# Nanobody design against a Clostridium beijerinckii nucleotidyltransferase domain protein

The target is a polymerase beta nucleotidyltransferase domain-containing protein from Clostridium beijerinckii.

Target sequence: MMDKNLLIMNLKNMMIGLCPDEKFNGISLYLFGSSIKAISSFKDIDIILIYNKKYNNINSIINLRKNMIEYWRKECDIVLDIILLDTCEEREVKFIKKTKAEIIYSK

Starting nanobody, numbered sequentially along the chain: QVQLVESGGGLVQAGGSLRLSCAASGSTLSLYRAGWYRQAPGKQRELVATIFANGIIIYADSVKGRFTISRDNAKNTVYLQMNSLKPEDTAVYYCRHEYIRGVLNYDYWGQGTQVTVSS

The two are predicted to dock like this:
Amino acid sequence: MMDKNLLIMNLKNMMIGLCPDEKFNGISLYLFGSSIKAISSFKDIDIILIYNKKYNNINSIINLRKNMIEYWRKECDIVLDIILLDTCEEREVKFIKKTKAEIIYSK
Amino acid sequence: QVQLVESGGGLVQAGGSLRLSCAASGSTLSLYRAGWYRQAPGKQRELVATIFANGIIIYADSVKGRFTISRDNAKNTVYLQMNSLKPEDTAVYYCRHEYIRGVLNYDYWGQGTQVTVSS
């Protein structure tokens, strides 16, 4: 069983490996939901990727999401449940504040 | 090719209710998210409510507690129940369906339906 600190470190390492220096500026990754509260009998990792459309096209973000899911599939017992919002949508809904989401990675 | 048809807009008095419907035709793709956006004159289009395939529902602060998004997968239809309407809710409402297949997304918007809330 992975504790929260090890989970966060592994998520950061994944993002460092998947996000080369010249790409994915204006993104941030947050942890929220059951992975923070550990209420579920299954351990799903609920994460949100927030991206600035000014610096990132949606197809690149969709590809990054796919690569994140595939990266964690190799670890076999943890399911990444990733949602995407752009920065304008987040400003309107304030999901980070409402869920008390914790920052994992920002570039 | 997916086409989205909105209905249910109109003129209503403040405090009233409307139910918007957005019917999708022609898609065999797996829905990733569906939602409602609105645009008032002179303002940018803003997210009102969205529902993701995993069941997460998100509302704008301005509509939380008053609006309810839902979907009927058998009818390929997404609904927005709008209660306790205020003049500030006056806008053109657009539905959006987004599908993901591999590394591509397919993002469809309806034509828009006018909602006008009179005081």
């Amino acid at each position: 069983m992975m504790d929260k600190n090890l989970l966060i470190m592994n998520l950061k390492n994944m993002m460092i490996g998947l996000c080369p220096d010249e790409k994915f500026n204006g993104i941030s990754l947050y942890l929220f939901g059951s992975s923070i509260k550990a209420i579920s009998s299954f351990k799903d990792i609920d994460i949100i990727l927030i991206y600035n459309k000014k610096y990132n096209n949606i197809n690149s973000i969709i590809n990054l999401r796919k690569n994140m899911i595939e990266y964690w599939r190799k670890e076999c017992d943890i399911v990444l449940d990733i949602i995407l919002l752009d920065t304008c949508e987040e400003r309107e809904v304030k999901f980070i504040k409402k869920t008390k989401a914790e920052i994992i990675y920002s570039k | 090719q997916v086409q989205l048809v909105e209905s249910g807009g109109g003129l209503v008095q403040a405090g009233g209710s409307l139910r918007l419907s957005c019917a999708a035709s022609g898609s065999t793709l797996s829905l990733y998210r569906a939602g409602w956006y609105r645009q008032a004159p002179g303002k940018q289009r803003e997210l009102v409510a969205t529902i993701f395939a995993n069941g997460i529902i998100i509302y704008a602060d301005s509509v939380k507690g008053r609006f309810t998004i839902s979907r009927d997968n058998a009818k390929n239809t997404v609904y927005l129940q709008m209660n306790s309407l205020k003049p500030e809710d006056t806008a053109v409402y657009y539905c959006r369906h987004e599908y993901i297949r591999g590394v591509l997304n397919y993002d469809y918007w309806g034509q828009g339906t006018q909602v006008t809330v009179s005081s």

Every structure and binding outcome here comes from computation, not from experiment.

## Phe52Tyr

The Phe52Tyr candidate is predicted to bind the target worse than the parent sequence, the best design so far. In the parent, Phe52 in the nanobody's CDR2 rests against Ile83, on a strand of the target. Tyrosine keeps the ring and adds a hydroxyl, yet the candidate has no reliably modelled binding position. The hydroxyl may be hard to accommodate at this nonpolar contact.

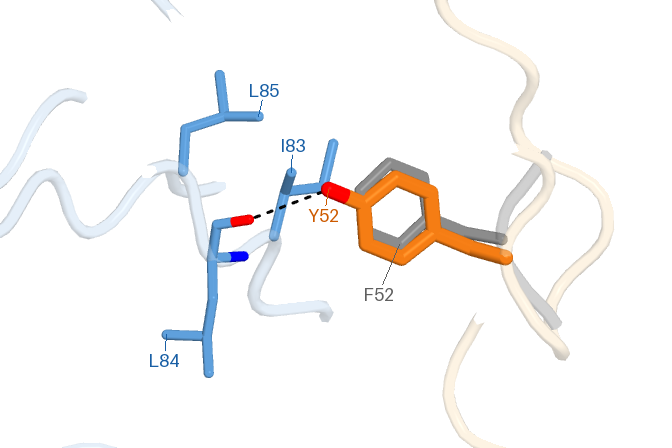
Phe52Tyr beside target Ile83, Leu84 and Leu85, with the old side chain in gray, the new one in orange and target residues in blue. Here and below, any dashes link polar atoms that lie close in one sampled model; the text counts only contacts that most of the models share.

## Tyr32Arg

Judged against the parent sequence, the Tyr32Arg candidate's predicted hold on the target is far looser. Tyr32 in CDR1 lies against target Arg65 and hydrogen bonds to the backbone of target Leu84. With arginine, the complex cannot be modelled with confidence. Losing the ring and its hydroxyl is a likely cause, and a positive charge near Arg65 could add repulsion.

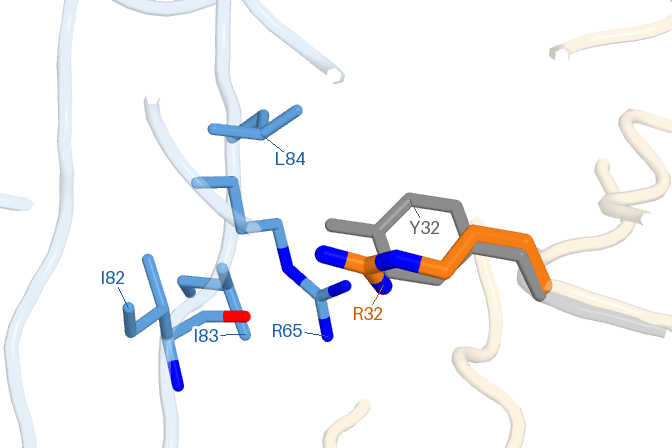
Tyr32Arg laid onto the parent's pose, with target Arg65, Ile82, Ile83 and Leu84.

## Arg33Lys

For predicted binding to the target, Arg33Lys is detrimental. Arg33 in CDR1 forms a salt bridge with target Glu89, a helix residue that also engages the nanobody's Tyr37 and Arg96. Lysine preserves the charge, but the candidate's placement becomes uncertain. Arginine's longer reach and multiple hydrogen bond donors may therefore matter as well.

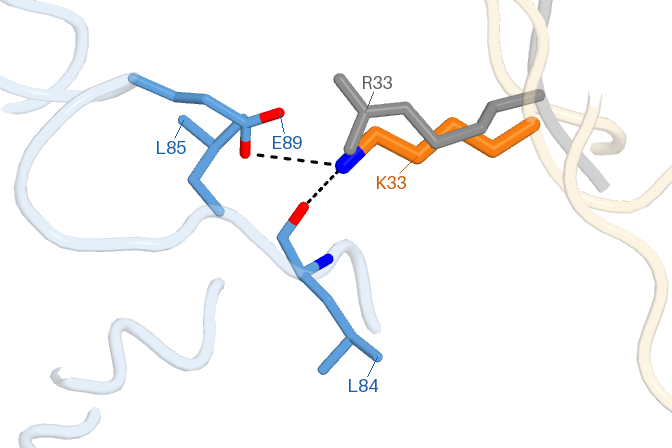
Arg33Lys with target Leu84, Leu85 and Glu89.

## Arg33Ile

With the parent sequence as the baseline, Arg33Ile sharply lowers predicted affinity. Isoleucine is short, branched and uncharged, so it cannot reproduce the salt bridge to target Glu89, and no dependable complex emerges. The drop is larger than with lysine, suggesting that a positive charge is worth something even in a less suitable shape.

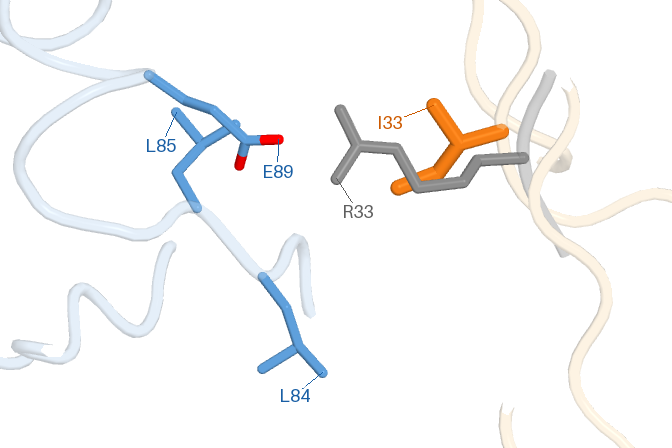
Arg33Ile with target Leu84, Leu85 and Glu89.

## Phe52Thr

Under Phe52Thr, interaction with the target is expected to be strongly disfavoured. A small polar side chain takes the place of the ring that covers target Ile83, and the binding position is left unresolved. Threonine fares worse than tyrosine, which points to the ring's broad nonpolar surface as the useful feature.

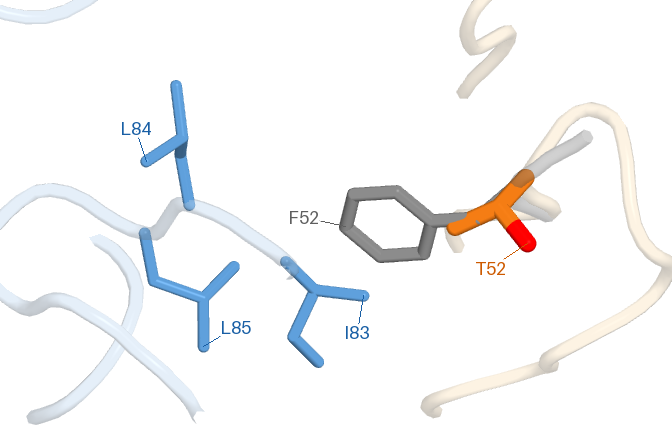
Phe52Thr laid onto the parent's pose, with target Ile83, Leu84 and Leu85.

## Tyr32Val

After Tyr32Val, predicted affinity is much lower. Valine has no hydroxyl to offer the backbone of target Leu84 and little surface to lay against Arg65, and the candidate has no trustworthy pose. Since this neutral replacement also costs heavily, repulsion alone is unlikely to explain the arginine result. Both remove tyrosine's combination of packing and hydrogen bonding.

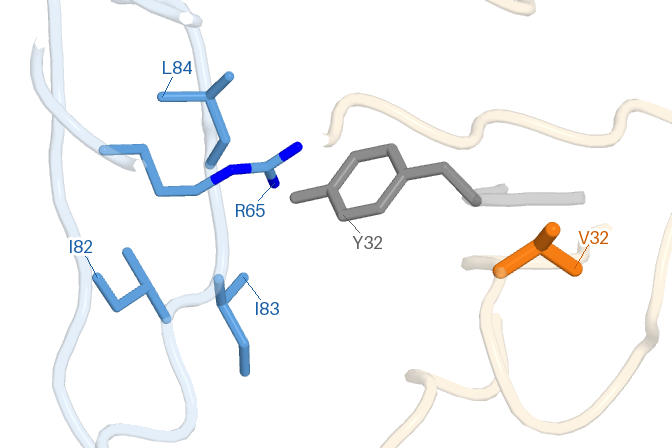
Tyr32Val with target Arg65, Ile82, Ile83 and Leu84.

## Leu29Phe

The Leu29Phe candidate is predicted to bind about as well as the parent sequence. Position 29 is in CDR1, but neither leucine nor phenylalanine makes lasting contact with the target. The larger ring apparently has nothing to engage, and the starting sequence remains the parent.

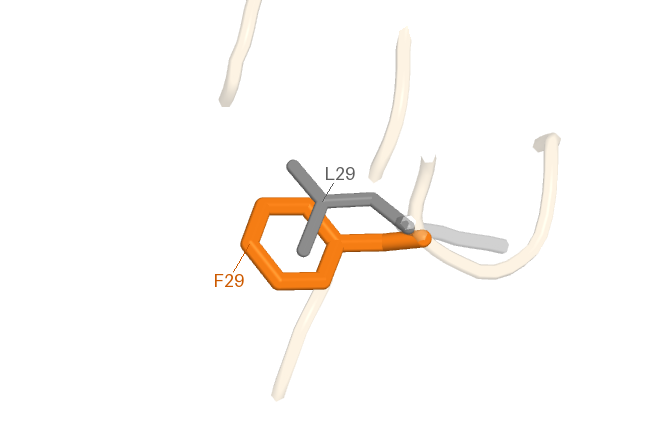
Leu29Phe, with no target residue close enough to be drawn.

## Val103Gly

Judged against the parent sequence, the Val103Gly candidate's modelled hold is firmer. Val103 in CDR3 leans on Lys66 in a target helix, whereas glycine only grazes Asn59 and Ile62. Nearby, the backbone of the nanobody's Asn105 gains a hydrogen bond to target Asn59. Glycine's flexibility may let the loop settle more comfortably along the helix, outweighing the lost packing. Val103Gly is carried forward into the parent sequence.

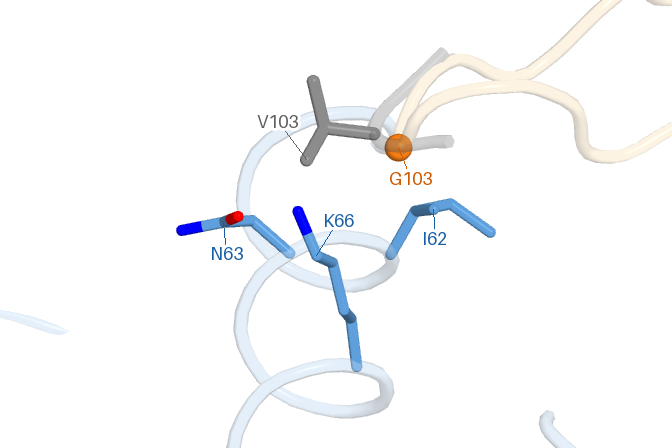
Val103Gly with target Ile62, Asn63 and Lys66.

## Ile58Met

For predicted binding, Ile58Met is beneficial. The nanobody's position 58, in CDR2, sits against a hydrophobic patch formed by target Leu85, Val93 and Phe95. Methionine touches the same residues as isoleucine, and framework Ala60 now also meets target Glu92. A longer, unbranched side chain may mould to the patch better and let the neighbouring framework draw closer. Ile58Met joins Val103Gly in the parent sequence.

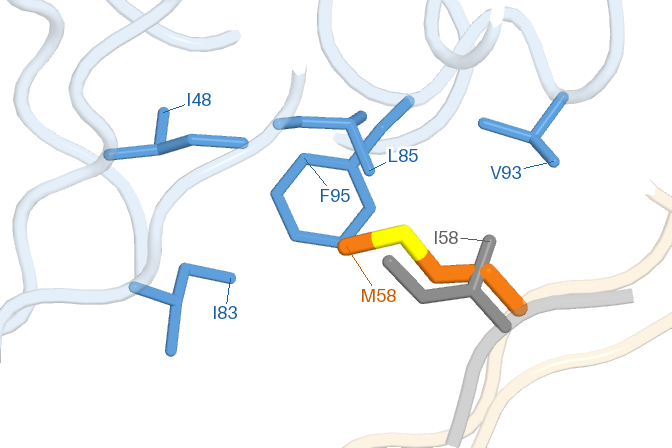
Ile58Met with target Ile48, Ile83, Leu85, Val93 and Phe95.

## Asn105Leu

With the parent sequence as the baseline, Asn105Leu leaves predicted affinity about level. Asn105 in CDR3 lies against the target's Ile58 and Ile62, and leucine does too. The backbone hydrogen bond to target Asn59 disappears, while the nanobody's Leu104 gains packing against that residue. These changes may roughly cancel, and the replacement is not kept.

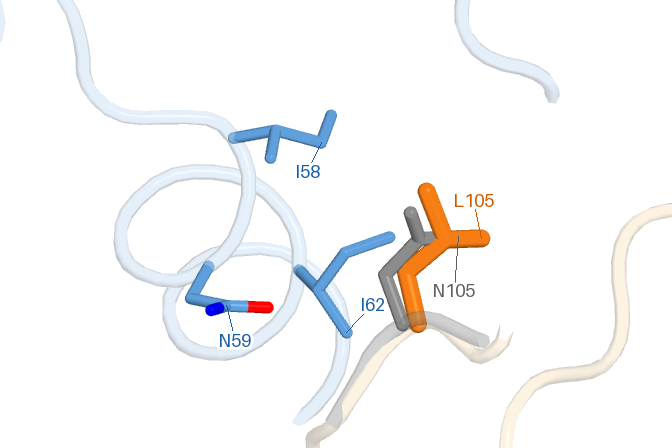
Asn105Leu with target Ile58, Asn59 and Ile62.

## Asn105Asp

Under Asn105Asp, interaction with the target is expected to be essentially unaffected. Aspartate retains the contacts with target Ile58 and Ile62 but loses the backbone hydrogen bond to Asn59. Amide, acidic and hydrophobic side chains all fare alike here, suggesting that neither side-chain polarity nor that bond is decisive. The parent keeps Asn105.

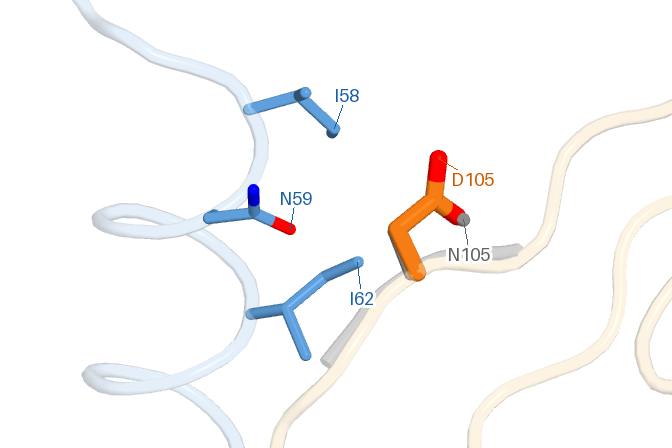
Asn105Asp with target Ile58, Asn59 and Ile62.

## Met58Phe

After Met58Phe, predicted affinity is far lower. The nanobody's Met58 fits against target Leu85, Val93 and Phe95, but with phenylalanine no convincing complex is found. Being hydrophobic is evidently not enough. A wide, rigid ring probably crowds a space that accepts isoleucine and methionine.

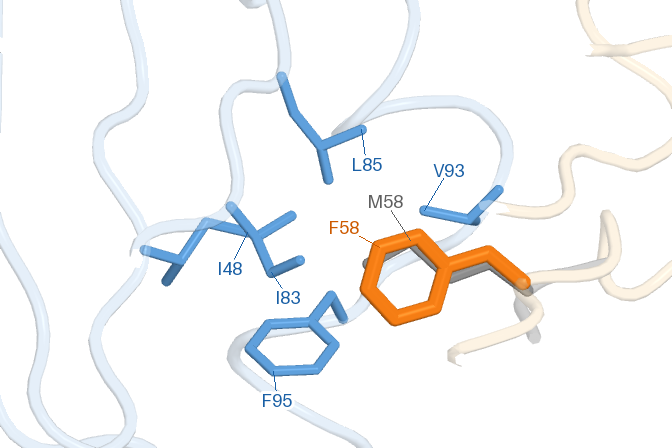
Met58Phe with target Ile48, Ile83, Leu85, Val93 and Phe95.

## Asn54Ile

The Asn54Ile candidate is predicted to bind the target much worse. Asn54 in CDR2 hydrogen bonds to Asp81 on a target strand. Isoleucine's side chain cannot make that bond, and the candidate's binding position is uncertain. Putting a nonpolar group beside the carboxylate is probably costly, and the branched residue may also strain the loop.

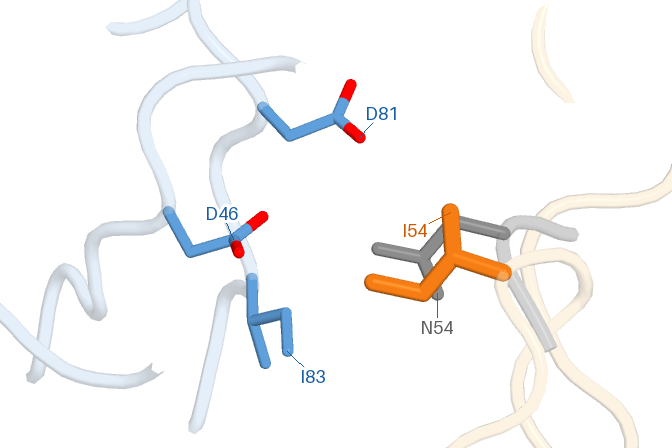
Asn54Ile with target Asp46, Asp81 and Ile83.

## Arg33Met

Judged against the parent sequence, the Arg33Met candidate's computed hold is much looser. The salt bridge to target Glu89 is gone, and methionine makes no persistent contact in its place. A long, flexible side chain thus seems insufficient without the charge. Both neutral replacements at this position cost more against their parents than lysine does.

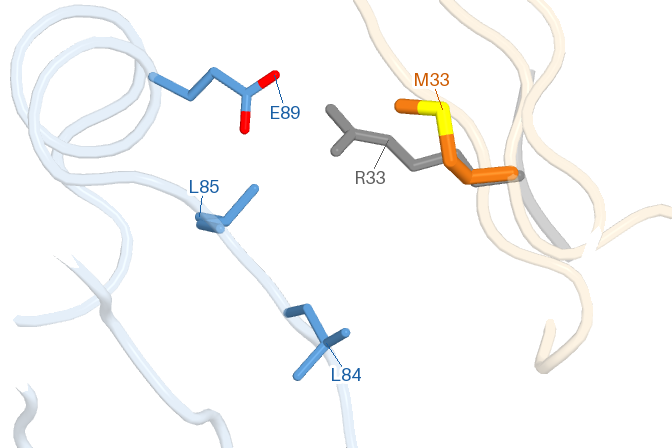
Arg33Met with target Leu84, Leu85 and Glu89.

## Phe52Gly

For predicted binding, Phe52Gly is severely detrimental. Glycine removes the whole side chain that covers target Ile83, and the nanobody can no longer be placed reliably. As with threonine, lost nonpolar surface is the likely reason. Unlike position 103, this site appears to depend on its side chain.

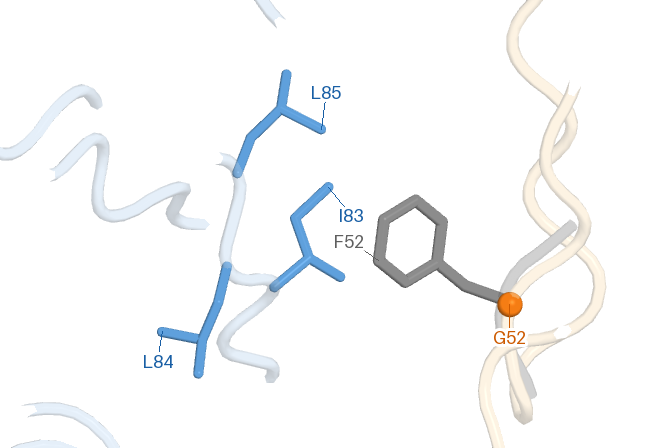
Phe52Gly laid onto the parent's pose, with target Ile83, Leu84 and Leu85.

## Leu104Pro

With the parent sequence as the baseline, Leu104Pro greatly lowers predicted affinity. Leu104 in CDR3 only brushes target Asn59 and Ile62, and proline makes no stable contact, but the effects spread further. The nanobody's Ile100 leaves target Ile62, its Met58 leaves Leu85, and its Tyr32 loses the hydrogen bond to the Leu84 backbone. A new salt bridge from nanobody Glu98 to target Arg65 does not compensate. Proline's constrained backbone probably reshapes CDR3 and disturbs how the whole nanobody sits.

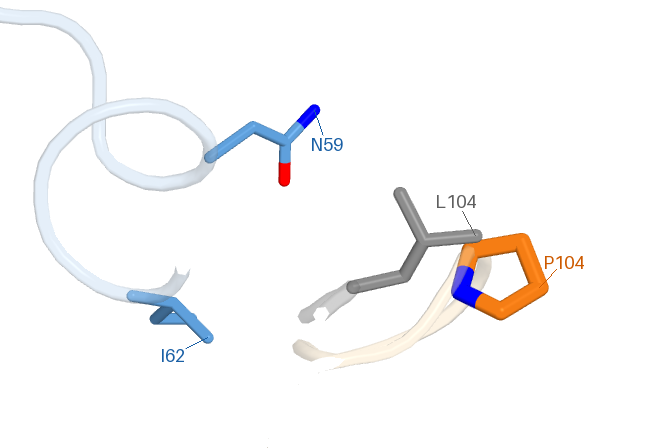
Leu104Pro with target Asn59 and Ile62.

## Met58Ala

Under Met58Ala, interaction with the target is expected to be heavily disfavoured. The nanobody shifts, and its residue 58 meets target Glu89 and Glu92 instead of Leu85, Val93 and Phe95. Framework Ala60 loses its packing on target Glu92, framework Asp61 loses a backbone-to-backbone hydrogen bond with the same residue, and CDR3 Asn105 comes off target Ile62. Alanine seems too small to anchor the nanobody on the patch, just as phenylalanine seems too bulky.

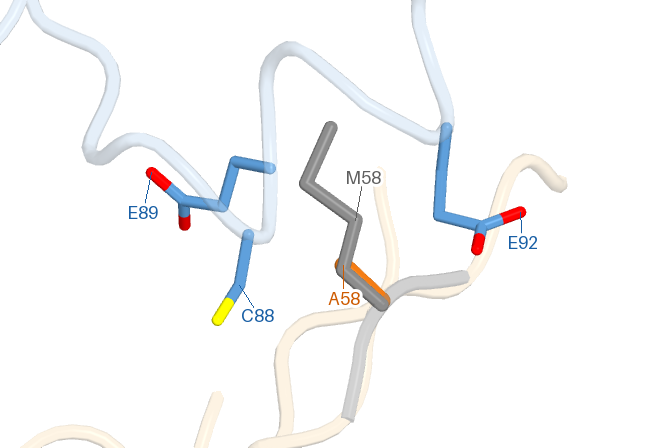
Met58Ala, with the parent laid onto the new pose beside target Cys88, Glu89 and Glu92.

## Glu98Gln

After Glu98Gln, predicted affinity is higher. Glu98 in CDR3 has no consistent contact with the target, while glutamine lightly touches the target's Ile58 and Ile62. The nanobody's Tyr32 also gains a hydrogen bond to the backbone of target Ile82, alongside its bond to Leu84. A neutral amide may be easier than a carboxylate to hold near this hydrophobic helix face, though such light contact explains little by itself. Glu98Gln is carried forward.

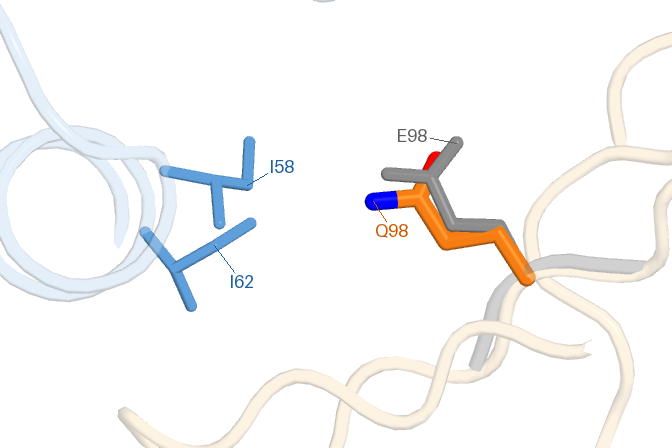
Glu98Gln with target Ile58 and Ile62.

## The resulting design

The best design combines Ile58Met, Glu98Gln and Val103Gly. It is predicted to bind far better than the starting nanobody, and its interface is modelled with confidence.

Final sequence: QVQLVESGGGLVQAGGSLRLSCAASGSTLSLYRAGWYRQAPGKQRELVATIFANGIIMYADSVKGRFTISRDNAKNTVYLQMNSLKPEDTAVYYCRHQYIRGGLNYDYWGQGTQVTVSS

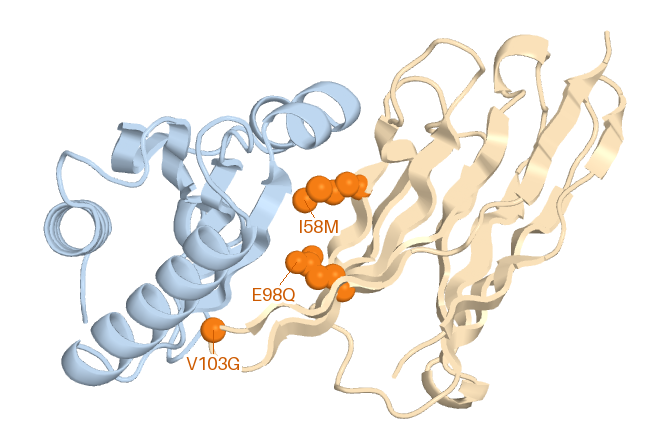
The whole final complex, with the target in pale blue, the nanobody in pale orange and the side chains that differ from the start as orange spheres.

## What the target wants from a binder

The predictions favour a close hydrophobic fit from CDR2. Phenylalanine at nanobody position 52 covers target Ile83, and methionine at 58 suits target Leu85, Val93 and Phe95, with isoleucine second best. They disfavour small side chains at either position, an added hydroxyl at 52 and a phenyl ring at 58.

They also favour specific polar partners: tyrosine at 32 for the target backbone at Ile82 and Leu84, arginine at 33 for target Glu89, and asparagine at 54 for target Asp81. Every replacement tried at these positions weakens predicted binding, even the charge-preserving lysine at 33.

In CDR3, along the target helix bearing Ile62, the predictions prefer neutral glutamine at 98 and glycine at 103, and argue against proline at 104. Position 105 tolerates the replacements tried, as does position 29 in CDR1.

Other modelled contacts remain untested by replacement. Nanobody Tyr37 and Arg96 engage target Glu89, Leu47 and Ile56 add packing, Ile100 meets target Ile62, and Asp61 pairs with target Lys94 and Lys98. Like charges persist between nanobody Glu46 and target Glu92, and between nanobody Lys64 and target Lys98, and whether relieving them would help is unknown.